Student: The target is a bacterial PDZ domain-containing protein, and the starting design is a 74-residue minibinder. How does it sit?

Target: MGRPDFHPRAAAGGGLVWILLLLGPAPAYPLSPDEGNTIRVFEDVHVGVVNITNYAVAYDYFLTPVPTEASGTGSIIDKNGHVLTNNHVVANAKRLQVTLADGTHWPAKLVGRDPQTDLAVIRINATPDRLRPLPWGDSRKLRVGQKVLAIGNPFGLEQTLTTGIVSAVRKRLKIGDVEVADVIQTDAAINPGNSGGPLLDSEGRMVGINTAIFSPSGASAGIGFAIPVATARKVAAELISHGYVRYAYAGLELQTILPAAAKSLGLPVEKGSLIAKVVPGGPAAKAGLKGGDRYVEIGNLILLIGGDIITGIQGQSTDTAEQVISILRERKPGDTVQMSVVRGRKRIAVPLTLEERPRP

Starting design: MTEEERIKKMYDLQRLAALYDDVMEAGPINDRAISLFARMRVAAAELGMTEEDLREWIIEMREIGVGHKVDVPD

Modelled complex:
């Protein structure tokens, strides 16, 4: 851009001279403090965010094999080569590969999975000097409106960054068999590419693990979810130490009683969860809960009736077998819960002490 | 086969299908999923069902939403 002509006396009034004198080069625009923070956090931590490639054979419901290759993201959590990610990223793997930020490829071994929280840990034998573990934050201190950053490595060549805020903390969120307490909701774009990767605070600490399982259409509608790091840290420790998370166990086989079946059978309830079987020697057996003793066919269903009917747990009404299982899965081994049960025509309360789920 | 025997075998097949559905929805195809489906085929064969009969029955049961949950050891 050429220098403008400037003529101070032509402005006798003076105005032209001053206008031309003010046309110096435009100043460079500095980064805002927020932009500077976002860049700094990304630069500090992106090396710890890895690509995970899952080489698998997918099966339809009838076990027809289809070879697949899928990508997701993980976070390095220690110098021993442990990588935290989603269960669905590593599910069904024949082979797992991690690509580090430096572009190197490493075979990965599954350490353990927890489908209930959609979390998994894998391990690589990279040297410690290649590993930049991400620092743990504290998801229990999150506030609505707090800035968050989601990082992914969907293709192994480059990290991606999305930003947003904490939109809500959901007391509990359930989709299928995935059930997580204190789920972080964010308007940061969460998609399959950053699923399994970290959700970070403005200090670069992990506060969550991004999961696309609750948002299959990607960031449409501006609603994304992350597993809180308070859960992820505990699950990762259990997976590293034991290969699985130790959950509560009741030893029950349950069937949902729908109103039509209850009416047809003349049951003393309109709906509930029938105890079909009680595992011998298990927690329900020790509590004196009773299984069924006769098979009946109703339409296309076979029920094993004559046992107890669960109507509530700890004062929560339960209408279905799924609700009963969900409440019990939130408990710890050793917990005692109060079961509201119909036996014959009597309503009784039965204390049930849960045990650790037996390993295969 | 008596009617009582048929009903018990149908219950066992229904139970296996509920277990298989849980494994297939929860995640990985593994030796347990393969074993459960193999057991379903054996149970169905004992009921005189063809492979096509079993497939059609499974589709119908999934559409109904059986509500059968098994919290027992593998």
């Amino acid at each position: 851009m050429g220098r403008p002509d400037f003529h101070p006396r032509a402005a006798a009034g003076g105005g032209l001279v001053w206008i031309l004198l003010l046309l110096g080069p435009a100043p460079a625009y500095p980064l805002s403090p927020d932009e500077g923070n976002t860049i700094r956090v990304f630069e500090d931590v992106h090396v710890g965010v890895v690509n995970i490639t899952n080489y698998a054979v997918a099966y339809d419901y009838f076990l027809t094999p289809v070879p697949t290759e899928a990508s997701g993201t993980g976070s390095i959590i220690d110098k021993n080569g442990h990588v935290l990610t989603n269960n669905h990223v590593v599910a069904n793997a024949k082979r797992l590969q991690v690509t580090l930020a430096d572009g190197t490829h490493w075979p990965a071994k599954l350490v353990g999975r927890d489908p209930q929280t959609d979390l998994a840990v894998i391990r690589i034998n990279a040297t410690p000097d290649r590993l930049r573990p991400l620092p743990w934050g504290d998801s229990r201190k999150l506030r609505v409106g707090q800035k968050v950053l989601a990082i992914g490595n969907p293709f192994g060549l480059e990290q991606t960054l999305t930003t947003g805020i904490v939109s809500a903390v959901r007391k509990r969120l359930k989709i299928g068999d995935v059930e997580v307490a204190d789920v972080i909701q964010t308007d940061a774009a969460i998609n399959p590419g950053n699923s399994g990767g970290p959700l970070l605070d403005s200090e670069g600490r992990m506060v969550g693990i991004n999961t696309a399982i609750f948002s299959p259409s990607g960031a449409s509608a501006g609603i994304g979810f992350a597993i809180p790091v308070a859960t992820a840290r505990k699950v990762a420790a259990e997976l590293i130490s034991h290969g699985y998370v130790r959950y509560a166990y009741a030893g029950l086989e349950l069937q949902t009683i729908l109103p039509a079946a209850a009416k047809s059978l003349g049951l003393p309830v309109e709906k509930g969860s029938l105890i079909a079987k009680v595992v011998p020697g298990g927690p329900a057996a020790k509590a004196g809960l009773k299984g069924g003793d006769r098979y009946v066919e109703i339409g296309n269903l076979i029920l094993l009736i004559g046992g107890d009917i669960i109507t509530g747990i700890q004062g929560q009404s339960t209408d279905t077998a799924e609700q009963v299982i969900s409440i019990l899965r939130e408990r710890k081994p050793g917990d005692t819960v109060q079961m509201s049960v119909v036996r014959g025509r009597k309503r009784i309360a039965v204390p049930l002490t849960l045990e650790e789920r037996p390993r295969p | 086969m008596t009617e009582e025997e048929r009903i018990k075998k149908m219950y066992d097949l229904q139970r296996l299908a509920a277990l298989y559905d849980d494994v297939m929805e929860a995640g990985p195809i593994n030796d347990r999923a393969i074993s459960l489906f193999a057991r379903m085929r054996v149970a169905a064969a004992e009921l005189g069902m063809t492979e096509e009969d079993l497939r059609e029955w499974i589709i119908e049961m999934r559409e109904i939403g059986v509500g059968h949950k098994v919290d027992v050891p593998d």

Tutor: The binder's first helix lies against target Glu253, Tyr295 and Ile302, and its three helices surround target Tyr61, Phe62 and Leu63. The loop after the first helix reaches target Asn92 and Arg113, while a short strand near the binder's end pairs with the backbone of target Leu252 and Leu254. All structures and outcomes here are computed predictions, with no binding measurements behind them.

Student: Call the best design so far the template, with each candidate made from it. What does p.Lys69Tyr do?

Tutor: The modelled interaction stays about the same, so the template stands. On the binder's strand, tyrosine keeps lysine's backbone hydrogen bond to target Leu254 and still touches Ala321 and Glu322, though no longer Ile325. Backbone pairing needs no particular side chain, which may explain the tolerance.

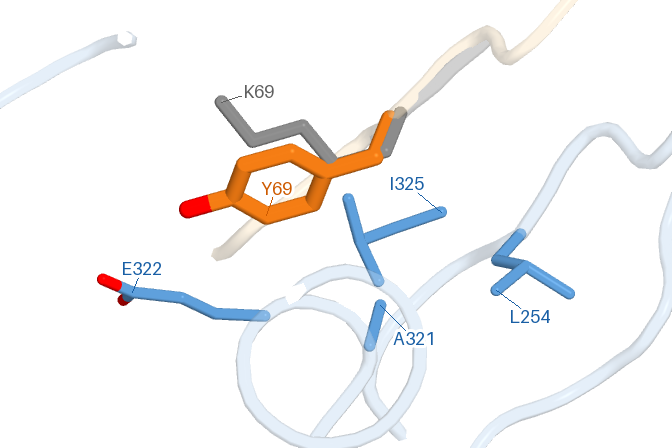
The p.Lys69Tyr site, with the old side chain gray, the new one orange, and target Leu254, Ala321, Glu322 and Ile325 blue. These views use one predicted model apiece and draw its polar contacts as dashes; the text counts only contacts that most of the models share.

Student: And p.His68Ile/p.Lys69Tyr?

Tutor: That pair is predicted to be neutral, and neither substitution is kept. Tyrosine behaves as before. Next door, isoleucine loses histidine's hydrogen bond to target Glu253 but still rests against Glu253 and Gln255, suggesting that bond is dispensable.

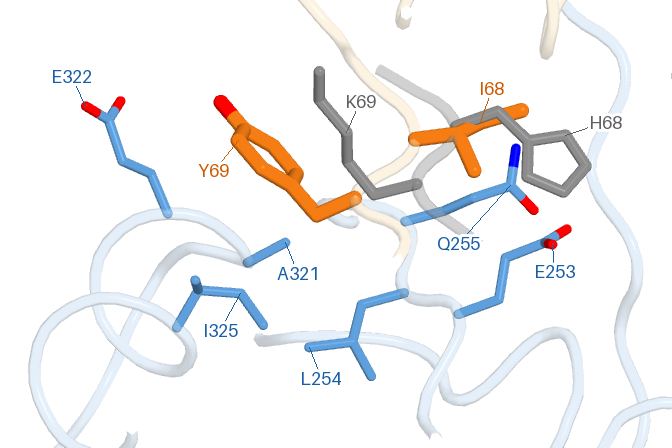
The p.His68Ile/p.Lys69Tyr pair with target Glu253, Leu254, Gln255, Ala321 and Glu322.

Student: What about p.Val72Tyr?

Tutor: It is expected to help, and this candidate becomes the template. In the binder's tail, valine touches only target Val279. Tyrosine also reaches target Tyr249, Gly251, Leu252 and Glu253, hydrogen-bonding to that glutamate. A broad ring with a polar tip seems to suit this partly polar surface.

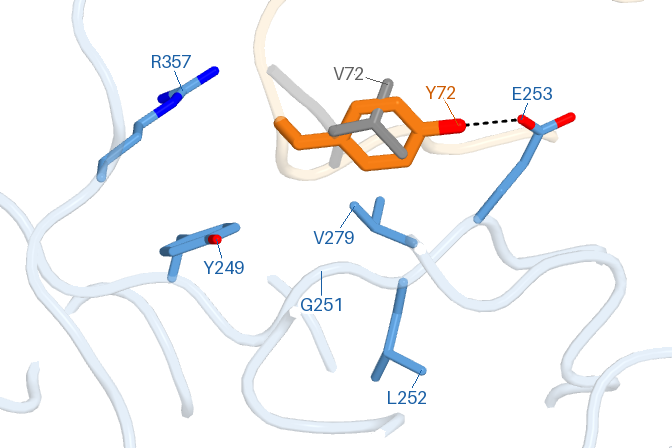
The p.Val72Tyr site among target Tyr249, Gly251, Leu252, Glu253 and Val279.

Student: How does p.Arg6Lys/p.Lys69Ile fare?

Tutor: Predicted stability hardly moves, so the template is unchanged. In the binder's first helix, Arg6 forms a salt bridge with target Glu297, whereas lysine finds no lasting partner. Binder Ile69 preserves the strand pairing. Nearby, binder Asp71 exchanges hydrogen bonds to the target backbone for a salt bridge with target Arg329, so gains may offset losses.

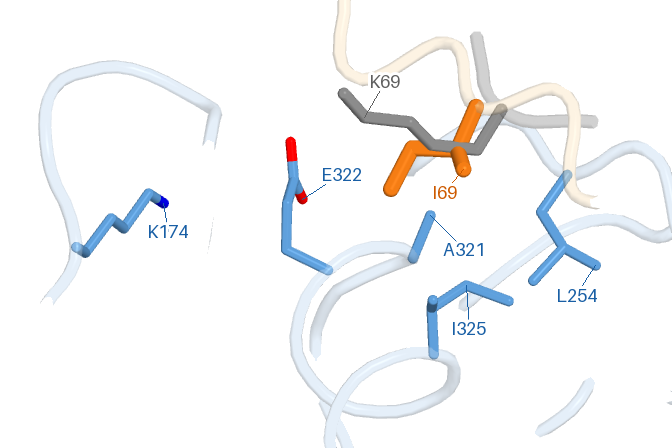
The p.Lys69Ile site with target Lys174, Leu254, Ala321, Glu322 and Ile325.

Student: And p.Glu60Leu?

Tutor: It is expected to make little difference and is set aside. Glutamate in the binder's third helix hydrogen-bonds to target Asn300, which nonpolar leucine only grazes. That bond may contribute little, although contacts also shift elsewhere.

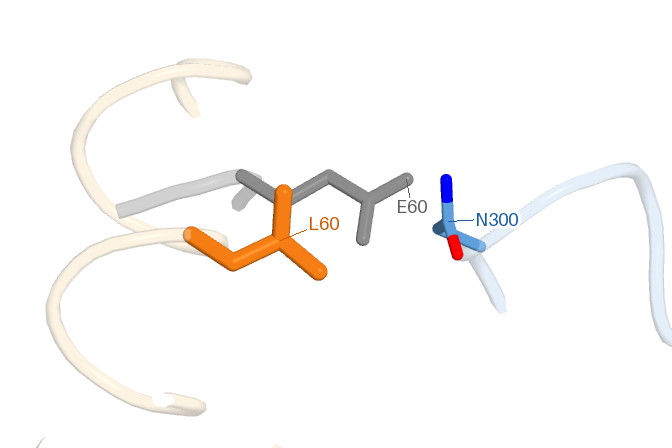
The p.Glu60Leu site beside target Asn300.

Student: What happens with p.Gln14Trp/p.Tyr72Leu?

Tutor: The modelled interaction gets far weaker, and the template stays. There, Gln14 in the binder's first helix hydrogen-bonds to the backbone of target Ile302, and binder Tyr72 to target Glu253. Tryptophan is much bulkier than glutamine, and leucine lacks tyrosine's ring and hydroxyl. However, this candidate cannot be placed reliably on the target, so its contacts are unknown, and either substitution could be responsible.

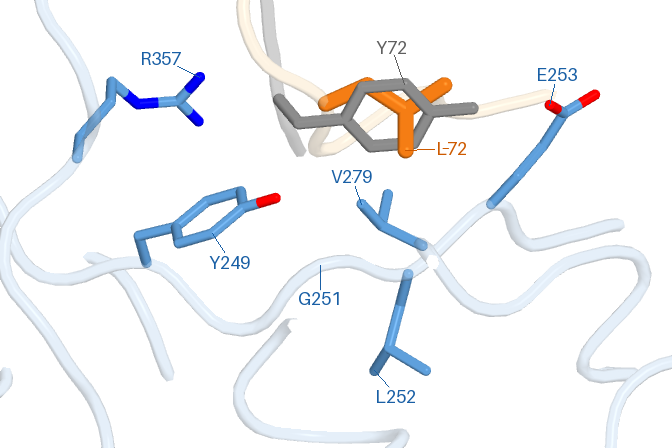
The p.Tyr72Leu site with target Tyr249, Glu253 and Val279.

Student: What about p.Tyr11Arg/p.Val23His?

Tutor: It is predicted to destabilize the complex greatly and is dropped. Both positions lie in the binder's first helix. Tyr11 hydrogen-bonds to target Glu253 and nestles against target Tyr295, Ile302 and Leu304. Arginine makes a salt bridge to Glu253 and hydrogen bonds to target Gln255 and the Ile302 backbone, but loses Leu304. Binder Val23 merely brushes target Asp177, and histidine makes no persistent contact. Perhaps polar bonds cannot replace an aromatic ring's fit, but the two substitutions are not separated.

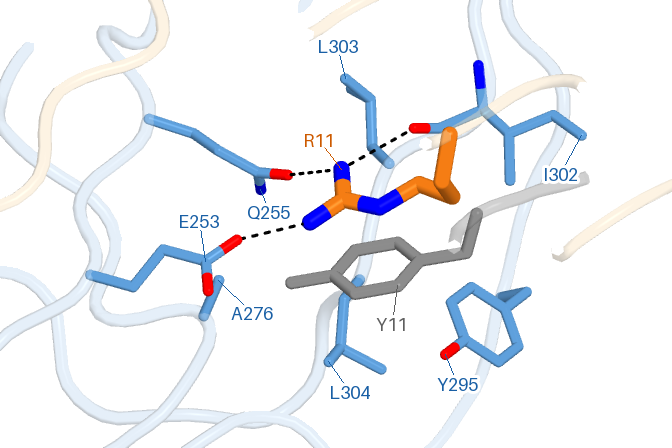
The p.Tyr11Arg site among target Glu253, Gln255, Tyr295, Ile302 and Leu304.

Student: And p.Tyr72Arg?

Tutor: That is expected to hurt, so tyrosine remains. Of the ring's target partners, arginine retains only Tyr249. Despite its positive charge, it forms no salt bridge with target Glu253.

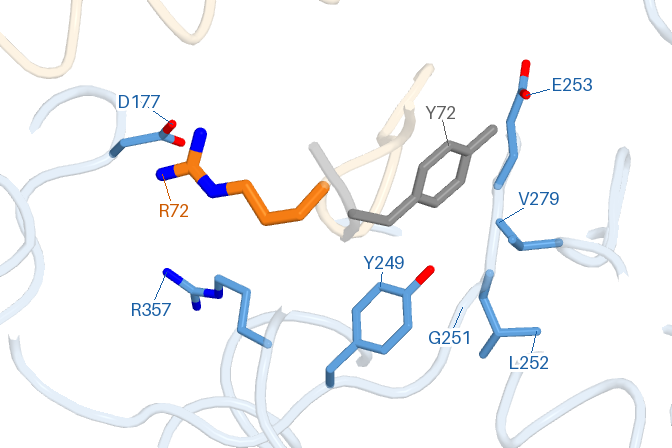
The p.Tyr72Arg site with target Asp177, Tyr249, Glu253 and Val279.

Student: How does p.Arg15Gly/p.Asp22Asn fare?

Tutor: The modelled interaction gets much weaker, and neither is kept. Glycine removes the salt bridge from the binder's first helix to target Glu253, and its flexibility could loosen that helix. Further along it, asparagine removes a negative charge near target Asp177 without gaining a partner. Easing that repulsion ought to be favorable, so glycine is the likelier cause, though this pair cannot establish it.

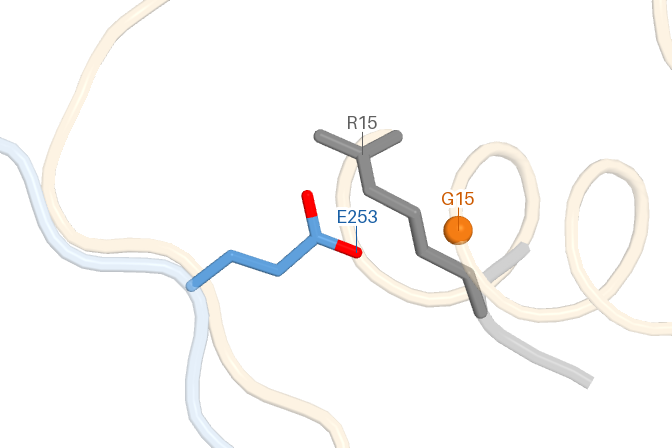
The p.Arg15Gly site beside target Glu253.

Student: What does p.Tyr72Lys do?

Tutor: It is predicted to destabilize the complex, leaving the template as it is. Lysine just skims target Tyr249 and loses the ring's other contacts. As with arginine, a flexible cation appears to cover this surface poorly.

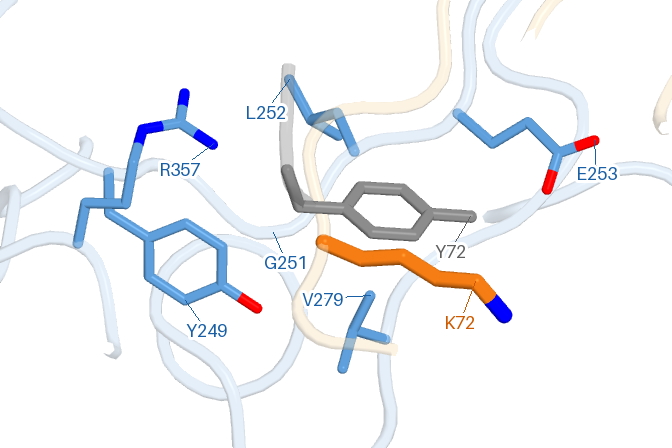
The p.Tyr72Lys site among target Tyr249, Gly251, Leu252, Glu253 and Val279.

Student: And p.Arg6Lys/p.His68Ile?

Tutor: The modelled interaction gets stronger, and both enter the template. Locally, lysine gives up the salt bridge to target Glu297, and isoleucine the hydrogen bond to target Glu253. Elsewhere, binder Asp12 gains a salt bridge with target Lys277, binder Tyr11 reaches target Leu303, and the backbone of binder Val66 hydrogen-bonds to target Gln255. The interface may settle differently. Each substitution has also appeared in a neutral pair, so neither earns the credit alone.

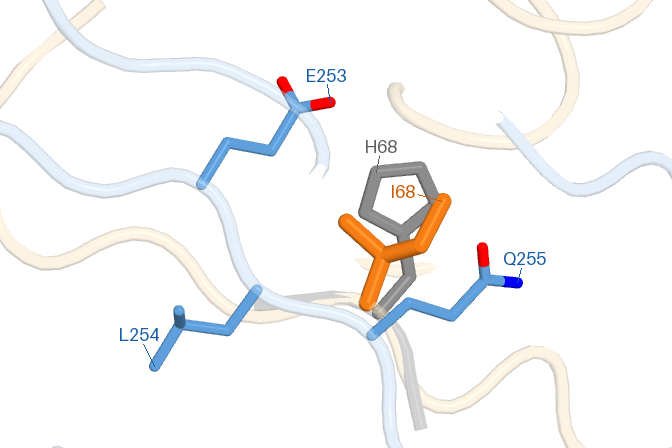
The p.His68Ile site with target Glu253, Leu254 and Gln255.

Student: What about p.Ile29Asp?

Tutor: It is predicted to stabilize the complex and is carried forward. In the loop after the binder's first helix, isoleucine leans on target Tyr59 and Leu63, with a backbone hydrogen bond to target Asn92. Aspartate instead forms a salt bridge with target Arg113, while the backbone of binder Pro28 takes up a bond to Asn92. Charge pairing plausibly outweighs the lost hydrophobic contact.

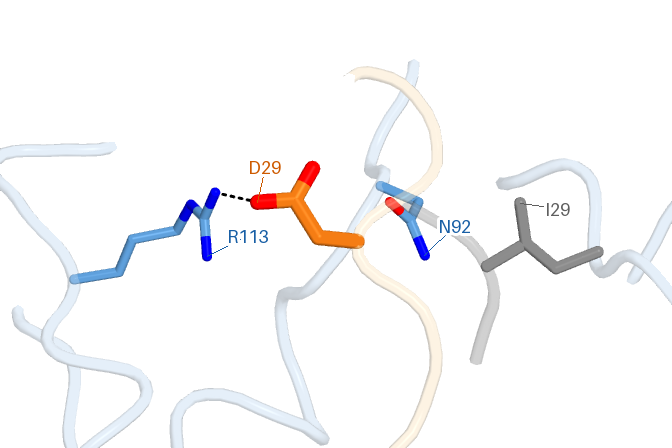
The p.Ile29Asp site near target Asn92 and Arg113, with the old binder overlaid on the new pose.

Student: How does p.Arg15Lys fare?

Tutor: Predicted binding is essentially unchanged, so arginine stays. Lysine preserves the first helix's salt bridge to target Glu253, suggesting that either positive side chain serves. It also avoids arginine's closeness to target Lys277, without evident benefit.

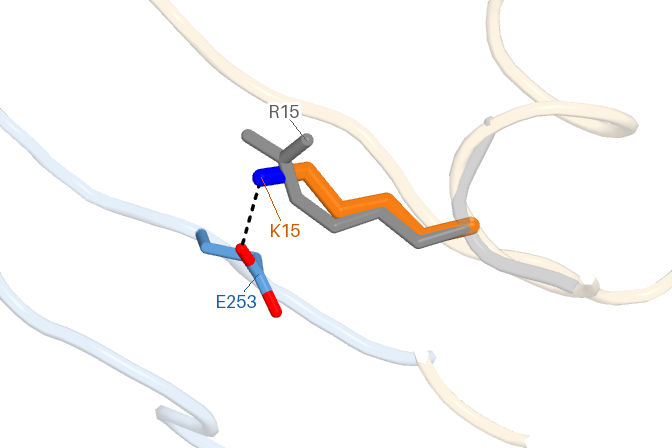
The p.Arg15Lys site beside target Glu253.

Student: And p.Ile7Leu/p.Pro28Asp?

Tutor: The pair is expected to help and joins the template. In the binder's first helix, leucine keeps isoleucine's contact with target Tyr295 but loses Ile302. In the loop, where proline's backbone bonds to target Asn92, aspartate hydrogen-bonds to target Asn87 and engages target Arg113 through both a salt bridge and a backbone hydrogen bond. The backbones of binder Gly27 and Asp29 now bond to Asn92. This polar network could explain the gain, but leucine's share is unknown.

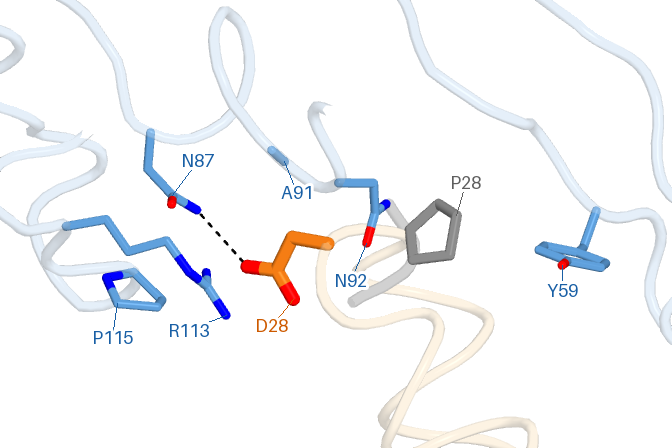
The p.Pro28Asp site among target Tyr59, Asn87, Asn92 and Arg113.

Student: Which design is best overall?

Tutor: That last candidate, which carries p.Arg6Lys/p.Ile7Leu/p.Pro28Asp/p.Ile29Asp/p.His68Ile/p.Val72Tyr. Its interface is confidently predicted, and its modelled interaction is far stronger than the starting design's.

Final design: MTEEEKLKKMYDLQRLAALYDDVMEAGDDNDRAISLFARMRVAAAELGMTEEDLREWIIEMREIGVGIKVDYPD

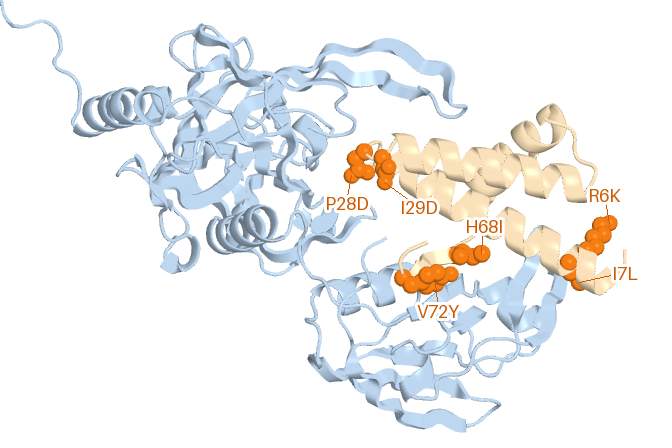
The final complex, with the target pale blue, the binder pale orange and side chains that differ from the start as orange spheres.

Student: So what does this target want from a binder?

Tutor: The predictions most clearly favor tyrosine at binder position 72, spanning target Tyr249, Glu253 and Val279, and aspartate at 29, facing target Arg113. Paired substitutions suggest, less directly, another aspartate at 28 and a first helix with an aromatic ring at 11, a hydrogen-bonding glutamine at 14 and a positive charge at 15, where lysine also serves. The binder's strand accepts several side chains at 68 and 69 while its backbone stays paired, and position 60 tolerates leucine.

The predictions disfavor flexible cations at binder position 72. With the blame less certain, they also argue against leucine there, arginine at 11, tryptophan at 14 and glycine at 15.